Designing a nanobody against an antibiotic biosynthesis monooxygenase

The starting design is a 118-residue nanobody that rests all three CDR loops on an antibiotic biosynthesis monooxygenase from Paenisporosarcina. Every structure and effect here is predicted, and no binding measurement is involved.

Target sequence: MIIIHAKFQLQADQEQAFLEEIRQLITGSRAESANFSYDLMKDTENEYVYTMVEVWADLAGVESHNKSDHYISFVGKAPQYLARPLDVKVYESKEI

Starting nanobody: QVQLVESGGGLVQAGGSLRLSCAASGSTDGILATGWYRQAPGKERELVAAITVSEGYPYYADSVKGRFTISRDNAKNTVYLQMNSLKPEDTAVYYCAAGLFFLTPKYWGQGTQVTVSS

This is the structural model for those sequences.
């Protein structure tokens, strides 16, 4: 099982555009057979900071996600929203 | 750990072509994507092209679509960027990059200079 934390640090004037665009990514990702969850979390202490918390069955599922239309569309637009480079942490995990 | 070594940069006239190579050595565990970023003077590093490791599925930035082609030689652990119809705007340091995702590479090469003269 793969857990992903993708942290977005947004430009202040791009937050609403980001939230509108990322809905397509969330909807498409949740429809993938290897996706167990795909949830956007707002940081309550740091303005304009969001983390996508993702759970995938395995690395093969993550690779399939990388070539999906919803991911590729988002990749092309993502840099315009960010104040800092995207920060991603990935964990191989078991639920206990 | 992965080491990435770029080659093939240089000086070329506008309308010309170059082929960049990136050889990977070491452990490739946790690498699902390889590709190329570029950084022009005074600008942020930007994604140019990327390719998935298992199926070779490519991504291209709009500014290079139809002119650049990314490909992979699995036997050599090498990714190539064929750059055709080069423009002065393509002048940059080109970095090979690798990781799980196109947007968040974990490993970077040292870069190779590409200069396109008018």
């Amino acid at each position: 099982m793969i857990i992903i934390h993708a942290k977005f640090q947004l430009q202040a004037d791009q937050e609403q555009a980001f939230l509108e665009e990322i809905r397509q990514l969330i909807t498409g990702s949740r429809a993938e057979s290897a996706n167990f969850s795909y949830d956007l979390m707002k940081d309550t202490e740091n303005e304009y900071v969001y983390t996508m918390v993702e759970v995938w069955a395995d690395l093969a599922g993550v690779e399939s996600h990388n070539k999906s239309d919803h991911y590729i569309s988002f990749v092309g637009k993502a840099p315009q929203y960010l104040a800092r480079p995207l920060d991603v942490k990935v964990y191989e995990s078991k639920e206990i | 750990q992965v080491q990435l070594v770029e080659s093939g940069g240089g000086l070329v006239q506008a309308g010309g072509s170059l082929r960049l190579s990136c050889a990977a050595s070491g452990s490739t565990d946790g690498i699902l994507a390889t590709g190329w970023y570029r950084q022009a003077p005074g600008k942020e590093r930007e994604l140019v092209a990327a390719i998935t490791v298992s199926e070779g599925y490519p991504y291209y930035a709009d500014s290079v679509k139809g002119r650049f082609t990314i490909s992979r030689d699995n036997a050599k652990n090498t990714v190539y960027l064929q750059m055709n119809s080069l423009k002065p705007e393509d002048t940059a340091v080109y970095y090979c990059a690798a990781g799980l995702f196109f947007l968040t590479p974990k490993y970077w090469g040292q870069g190779t200079q590409v200069t396109v003269s008018s």

Numbering is sequential along each chain. The binder's CDR1 and CDR2 lie on a helical face of the target, with Leu32 against Val62 and Glu63, Ser54 hydrogen-bonded to Glu63, and Glu55 salt-bridged to Lys67. The binder's CDR3, through residues 100 to 104, spans that face, the loop residue Leu86 and the strand residues Val88 and Val90. Each variant mutates the template, meaning the best design so far, and is compared with it.

What happens with p.Tyr57Thr in CDR2 and p.Phe102Arg in CDR3?

Prediction: The calculation disfavors the pair, and the template stays. Binder Tyr57 lies against target Lys67, while Phe102 touches Ile72 and makes a backbone hydrogen bond to Tyr71. The variant has no reliable pose, but losing two rings and placing a charge beside Ile72 are plausible costs.

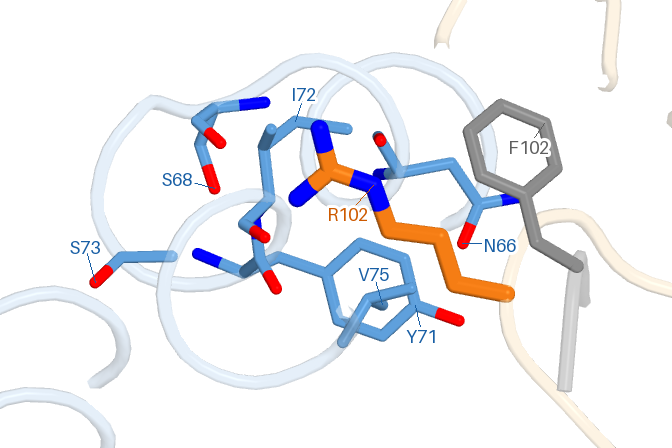
p.Phe102Arg, laid onto the template's pose near target Tyr71 and Ile72, with the old side chain gray, the new one orange and target residues blue. In every panel, a dashed line is a polar contact in that particular model; the discussion ignores those that don't recur across predictions.

How does p.Leu32Phe in CDR1 fare alongside p.Tyr57Ile?

Prediction: Computed affinity decreases, so neither is kept. The placement becomes uncertain. Phenylalanine may be too bulky where leucine meets target Val62 and Glu63, and isoleucine offers Lys67 no flat ring.

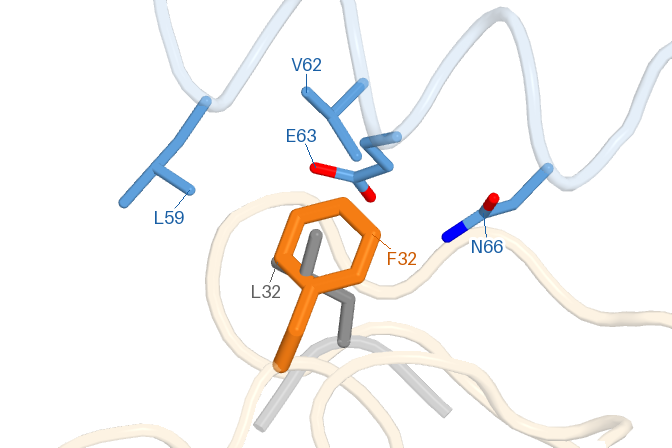
p.Leu32Phe with target Leu59, Val62, Glu63 and Asn66.

What about p.Phe102Gln and p.Thr104Glu, both in CDR3?

Prediction: This variant is disfavored and dropped. The original residues touch target Ile72, Leu86 and Val88, all hydrocarbon side chains. No dependable pose emerges, perhaps because an amide and a carboxylate find no partners there.

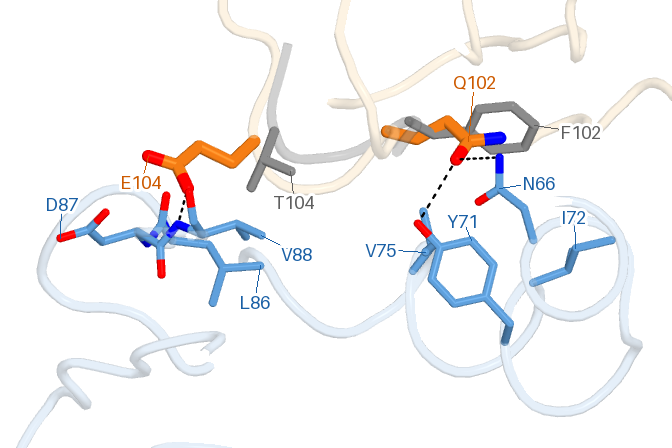
p.Phe102Gln and p.Thr104Glu with target Ile72, Leu86 and Val88.

Suppose we combine p.Gly30Arg in CDR1 with p.Leu100Val in CDR3?

Prediction: Predicted affinity increases, and both enter the template. Gly30 had no stable contact, whereas arginine lies along target Leu59 and forms a salt bridge with Glu92. Val100 keeps leucine's backbone hydrogen bond to Asn66 and its contact with Val90. The new charge pair is a likely contributor, though it is not tested alone.

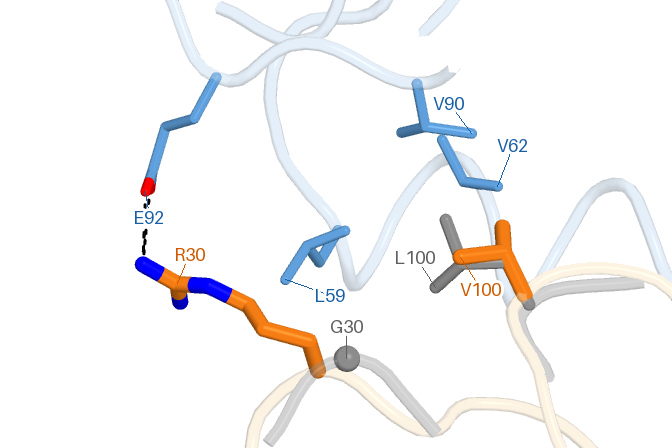
p.Leu100Val and p.Gly30Arg with target Leu59, Val90 and Glu92.

What follows from p.Tyr57Phe with p.Phe101Gly?

Prediction: The calculation favors this variant, which becomes the template. Phe57 retains the contacts tyrosine had by now with target Lys67 and Ile72. Phe101 touched Ile4, Val62, Asn66, Tyr71 and Val88, but glycine only grazes Asn66 and Tyr71. Binder Phe102 gains Val75, and Thr104 loses Leu86. The contacts do not explain the gain; glycine may let the loop settle more easily.

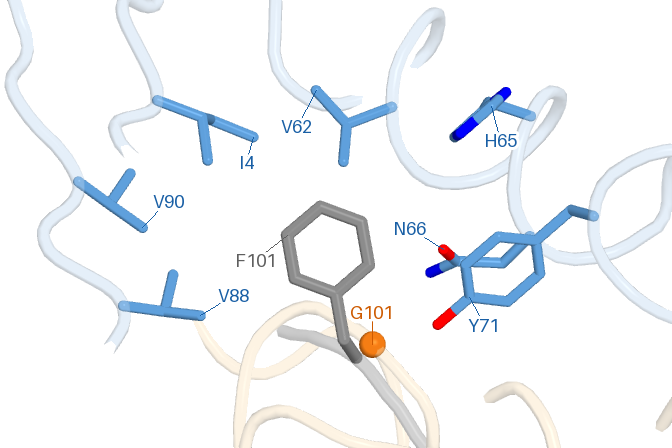
p.Phe101Gly with target Ile4, Val62, Asn66, Tyr71 and Val88.

And p.Ser54Phe in CDR2, together with p.Gly101Tyr?

Prediction: Modelled affinity decreases sharply, and the template stands. Tyr101 reaches target Ile4, Val62 and His65 and hydrogen-bonds to the target's Glu54. The binder's Phe54 touches Leu59, Ala60 and Glu63, but lacks serine's side-chain hydrogen bond to Glu63. Binder Val53 loses its backbone bond to Glu63, and binder Glu55 gains one but nears that like charge. The added contacts may come at the cost of a disturbed CDR2.

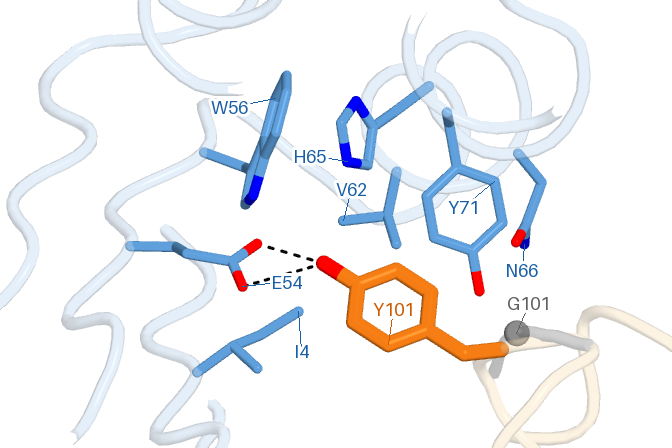
p.Gly101Tyr with target Ile4, Glu54, Val62, His65 and Tyr71.

How do p.Ser54Tyr and p.Tyr59Arg, both in CDR2, compare?

Prediction: They are strongly disfavored and discarded. The calculation cannot place this variant with confidence. Serine's hydroxyl bonded to target Glu63, and Tyr59 covered Ile72 and Val75, a nonpolar patch that probably suits arginine poorly.

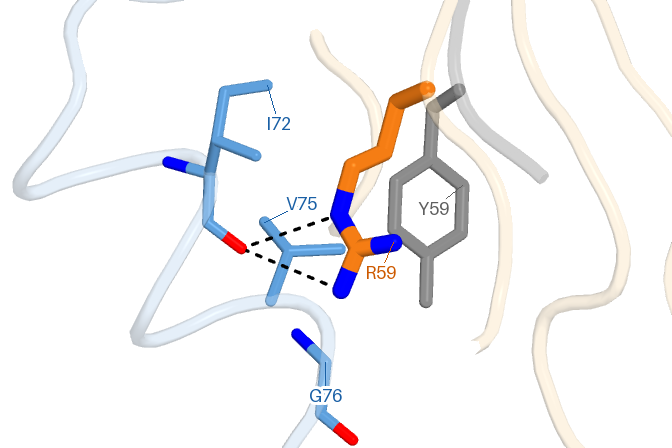
p.Tyr59Arg with target Ile72, Val75 and Gly76.

What comes of p.Ser54Met, p.Gly101Gln, p.Phe102Ile and p.Leu103Ile at once?

Prediction: Expected affinity decreases greatly, and none is retained. Without a trustworthy pose, no single cause stands out. Methionine cannot replace serine's hydroxyl at target Glu63, glutamine adds bulk near Asn66, and two beta-branched isoleucines may fit badly over Tyr71, Val75 and Leu86.

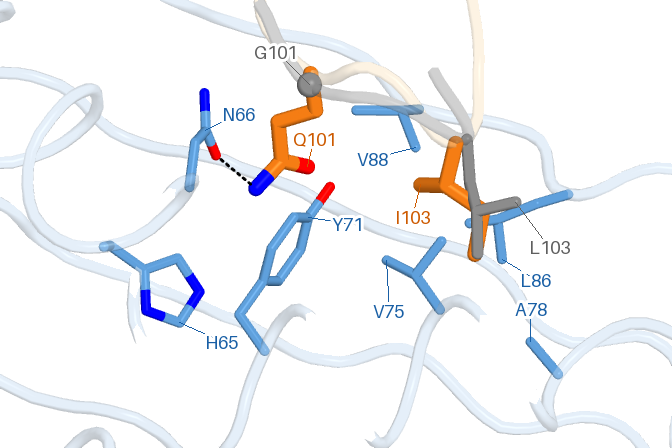
p.Leu103Ile and p.Gly101Gln with target Asn66, Tyr71, Val75 and Leu86.

Where do p.Ser54Asn and p.Leu103Phe lead?

Prediction: To a large decrease in predicted affinity, leaving the template unchanged. Asn54 still hydrogen-bonds to target Glu63, and Phe103 still touches Val75 and Leu86. However, binder Val53 loses its backbone bond to Glu63 and Phe102 leaves Val75. The larger residues may displace their neighbors, though this hardly explains so large a drop.

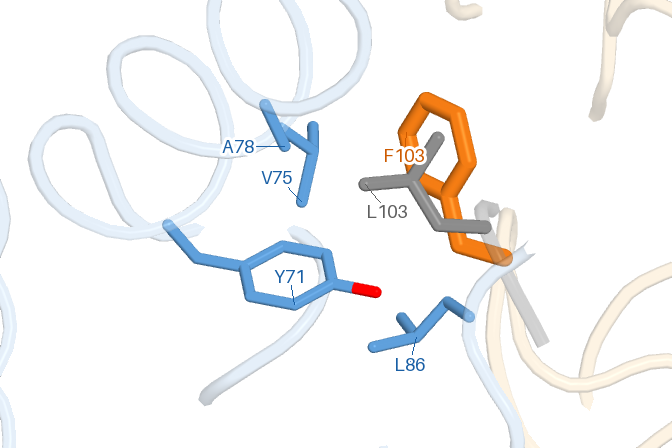
p.Leu103Phe with target Tyr71, Val75, Ala78 and Leu86.

What if p.Thr52Asp in CDR2 accompanies p.Tyr59Arg?

Prediction: The calculation heavily disfavors them, so both are set aside. The pose is unresolved. Thr52 only brushed target Glu63, Asn66 and Lys67, and aspartate might be repelled by Glu63. Arginine again replaces the ring over Ile72 and Val75.

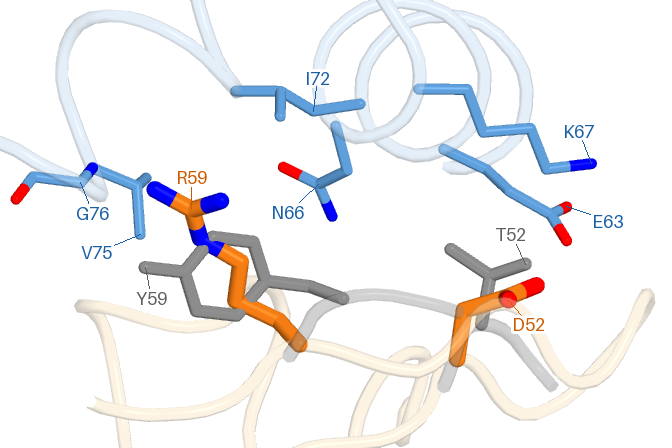
p.Thr52Asp and p.Tyr59Arg with target Glu63, Lys67, Ile72 and Val75.

How does the template respond to p.Leu32Met and p.Leu103Glu?

Prediction: Computed affinity decreases steeply, and we keep the template. Leu32 rested on target Leu59, Val62 and Glu63, and Leu103 on Val75 and Leu86. No convincing pose remains. Burying glutamate among nonpolar residues is the more obvious suspect.

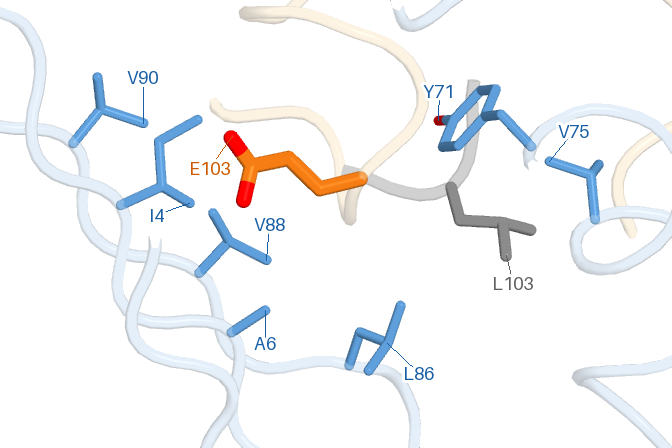
p.Leu103Glu, laid onto the template's pose, with target Tyr71, Val75 and Leu86.

What is the effect of p.Phe57Val with p.Phe102Leu?

Prediction: The pair is markedly disfavored and goes no further. Val57 still touches target Lys67, and Leu102 holds Tyr71 and Val75, but both lose Ile72. Binder Val53 also loses its bond to Glu63. These smaller side chains apparently cannot cover what the rings did.

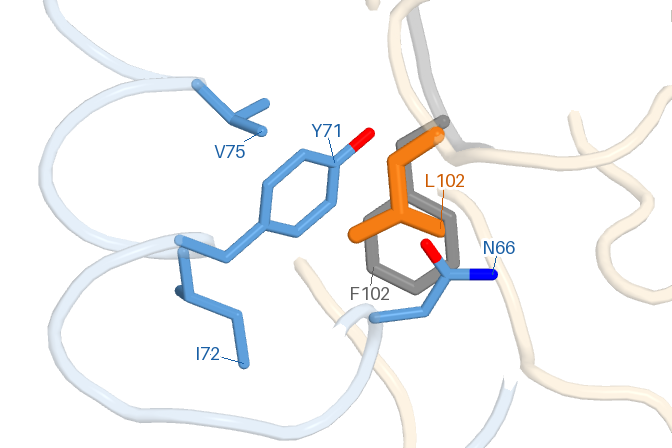
p.Phe102Leu with target Asn66, Tyr71, Ile72 and Val75.

Now, what of p.Glu55Asp in CDR2 and p.Thr104Ala in CDR3?

Prediction: Predicted affinity increases greatly, and this is the new template. Asp55 keeps the salt bridge to target Lys67, despite lying near the like-charged Glu63. Ala104 touches Leu86 as well as Val88, and binder Thr52 now rests against Lys67. Shorter side chains may allow closer seating, but the contacts change modestly for such a gain.

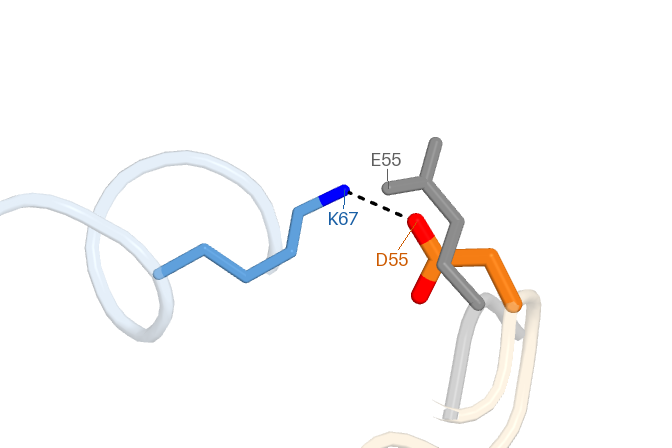
p.Glu55Asp with target Lys67.

What do p.Leu32Asn and p.Ala104Ile bring?

Prediction: A large decrease in modelled affinity, so neither is adopted. The binder finds no well-defined position. Asparagine puts a polar group by target Leu59 and Val62, and isoleucine may crowd the space alanine fills beside Leu86 and Val88.

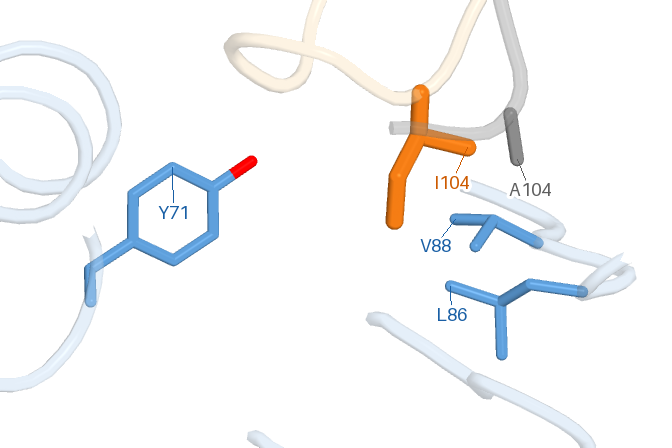
p.Ala104Ile, laid onto the template's pose, with target Tyr71, Leu86 and Val88.

How about p.Ile31Val and p.Ala33Val in CDR1, with p.Ser54Arg and p.Leu103Met?

Prediction: The set is favored, and all four join the template. Arg54 trades serine's hydrogen bonds for a salt bridge with target Glu63. Flexible Met103 adds Tyr71 and Phe74 to leucine's Val75 and Leu86. Position 31 still makes no lasting contact, and Val33 just brushes Asn66. Binder Phe102 gains Asn66, while Leu32 loses Leu59 and Thr52 loses Glu63 and Lys67. Arginine and methionine look most useful, though the credit cannot be divided.

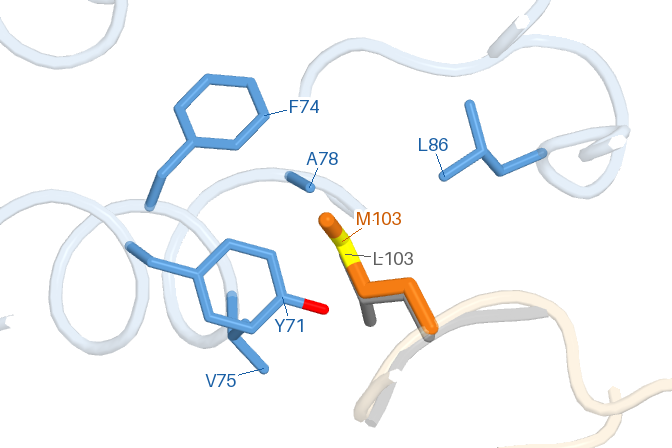
p.Leu103Met with target Tyr71, Phe74, Val75 and Leu86.

What happens on introducing p.Arg54Phe and p.Phe57Pro?

Prediction: Expected affinity decreases sharply, and the template holds. Phe54 touches target Glu63 but cannot pair with its charge, and proline gives up Lys67 and Ile72. Binder Asp55 also loses its salt bridge to Lys67. Losing both CDR2 charge pairs probably outweighs Tyr59's new contact with Gly76.

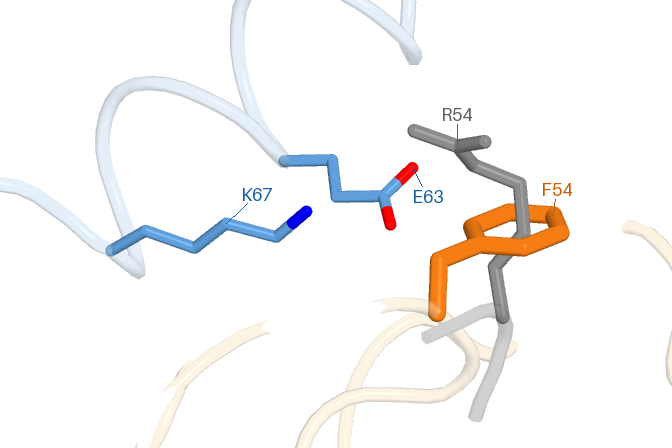
p.Arg54Phe with target Glu63 and Lys67.

How does p.Tyr59Phe fare with p.Phe102Arg?

Prediction: This variant is strongly disfavored and left behind. Its pose is unreliable. Position 59 loses only a hydroxyl near target Ile72 and Val75, so suspicion falls more on the charge replacing Phe102 over Asn66, Tyr71, Ile72 and Val75.

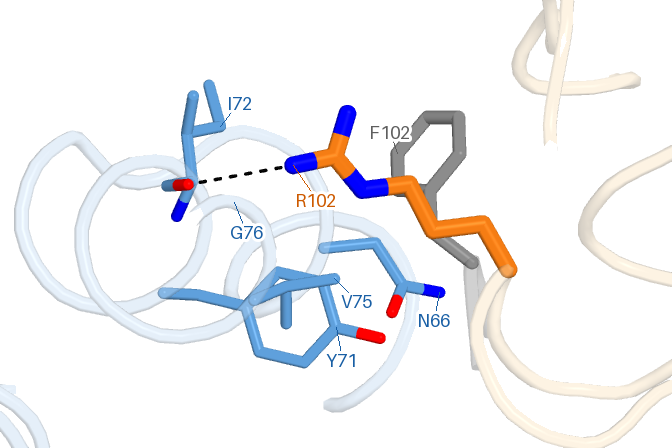
p.Phe102Arg with target Asn66, Tyr71, Ile72 and Val75.

What results from p.Tyr59Leu and p.Met103Thr?

Prediction: Computed affinity decreases greatly, and both are rejected. Leu59 hardly reaches target Ile72 and Val75. Thr103 keeps Val75 and Leu86 but loses Tyr71 and Phe74, and binder Phe102 slips off Val75. Both replacements seem too short to cover this surface.

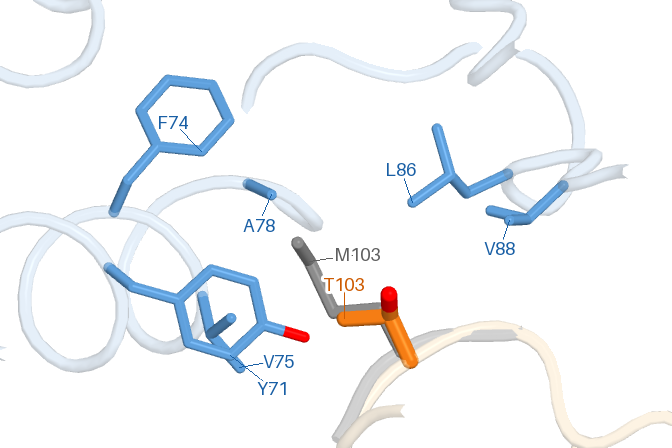
p.Met103Thr with target Tyr71, Phe74, Val75 and Leu86.

And if p.Val100Leu is paired with p.Phe102Trp?

Prediction: The calculation disfavors them by a wide margin, and the template remains. Leu100 makes valine's contacts with target Asn66 and Val90. Trp102 hydrogen-bonds to the Asn66 backbone, but loses Ile72 and the backbone bond to Tyr71. At Lys67, binder Thr52 gains packing and Asp55 loses it. The larger ring may shift CDR3 out of register.

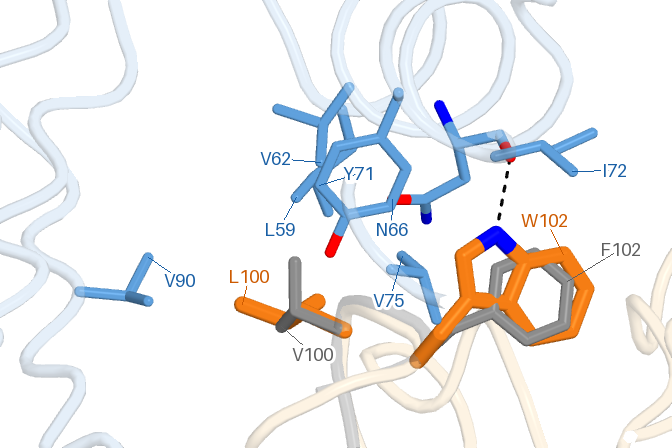
p.Phe102Trp and p.Val100Leu with target Asn66, Tyr71, Ile72 and Val90.

The best design overall is the template completed by p.Ile31Val, p.Ala33Val, p.Ser54Arg and p.Leu103Met. It also carries p.Gly30Arg, p.Glu55Asp, p.Tyr57Phe, p.Leu100Val, p.Phe101Gly and p.Thr104Ala. Its interface is confidently modelled, and its predicted affinity is far above that of the start.

Final nanobody: QVQLVESGGGLVQAGGSLRLSCAASGSTDRVLVTGWYRQAPGKERELVAAITVRDGFPYYADSVKGRFTISRDNAKNTVYLQMNSLKPEDTAVYYCAAGVGFMAPKYWGQGTQVTVSS

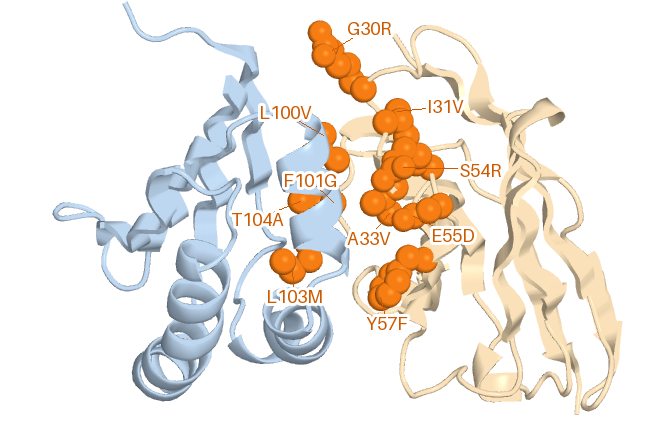
The final complex, with the target pale blue, the binder pale orange and side chains that differ from the start as orange spheres.

What, then, does this target want? Mutations always come in groups here, so each preference is an inference. The predictions favor complementary charges: binder Arg30 for target Glu92, Arg54 for Glu63, and Asp55 for Lys67. They favor nonpolar cover of the target's Tyr71, Ile72, Phe74 and Val75, supplied by binder Phe57, Tyr59, Phe102 and a long, flexible Met103. Binder Leu32 suits target Val62, and the backbone at positions 100 and 102 bonds to Asn66 and Tyr71. Small residues are favored elsewhere in CDR3: valine at 100, glycine at 101, and alanine at 104 against target Leu86 and Val88.

The predictions argue against charged or polar replacements at binder positions 59 and 102 to 104, aromatic rings at 54, and giving up the ring at 57. They also disfavor every tested replacement of Leu32, Tyr59 or Phe102, even chemically similar ones.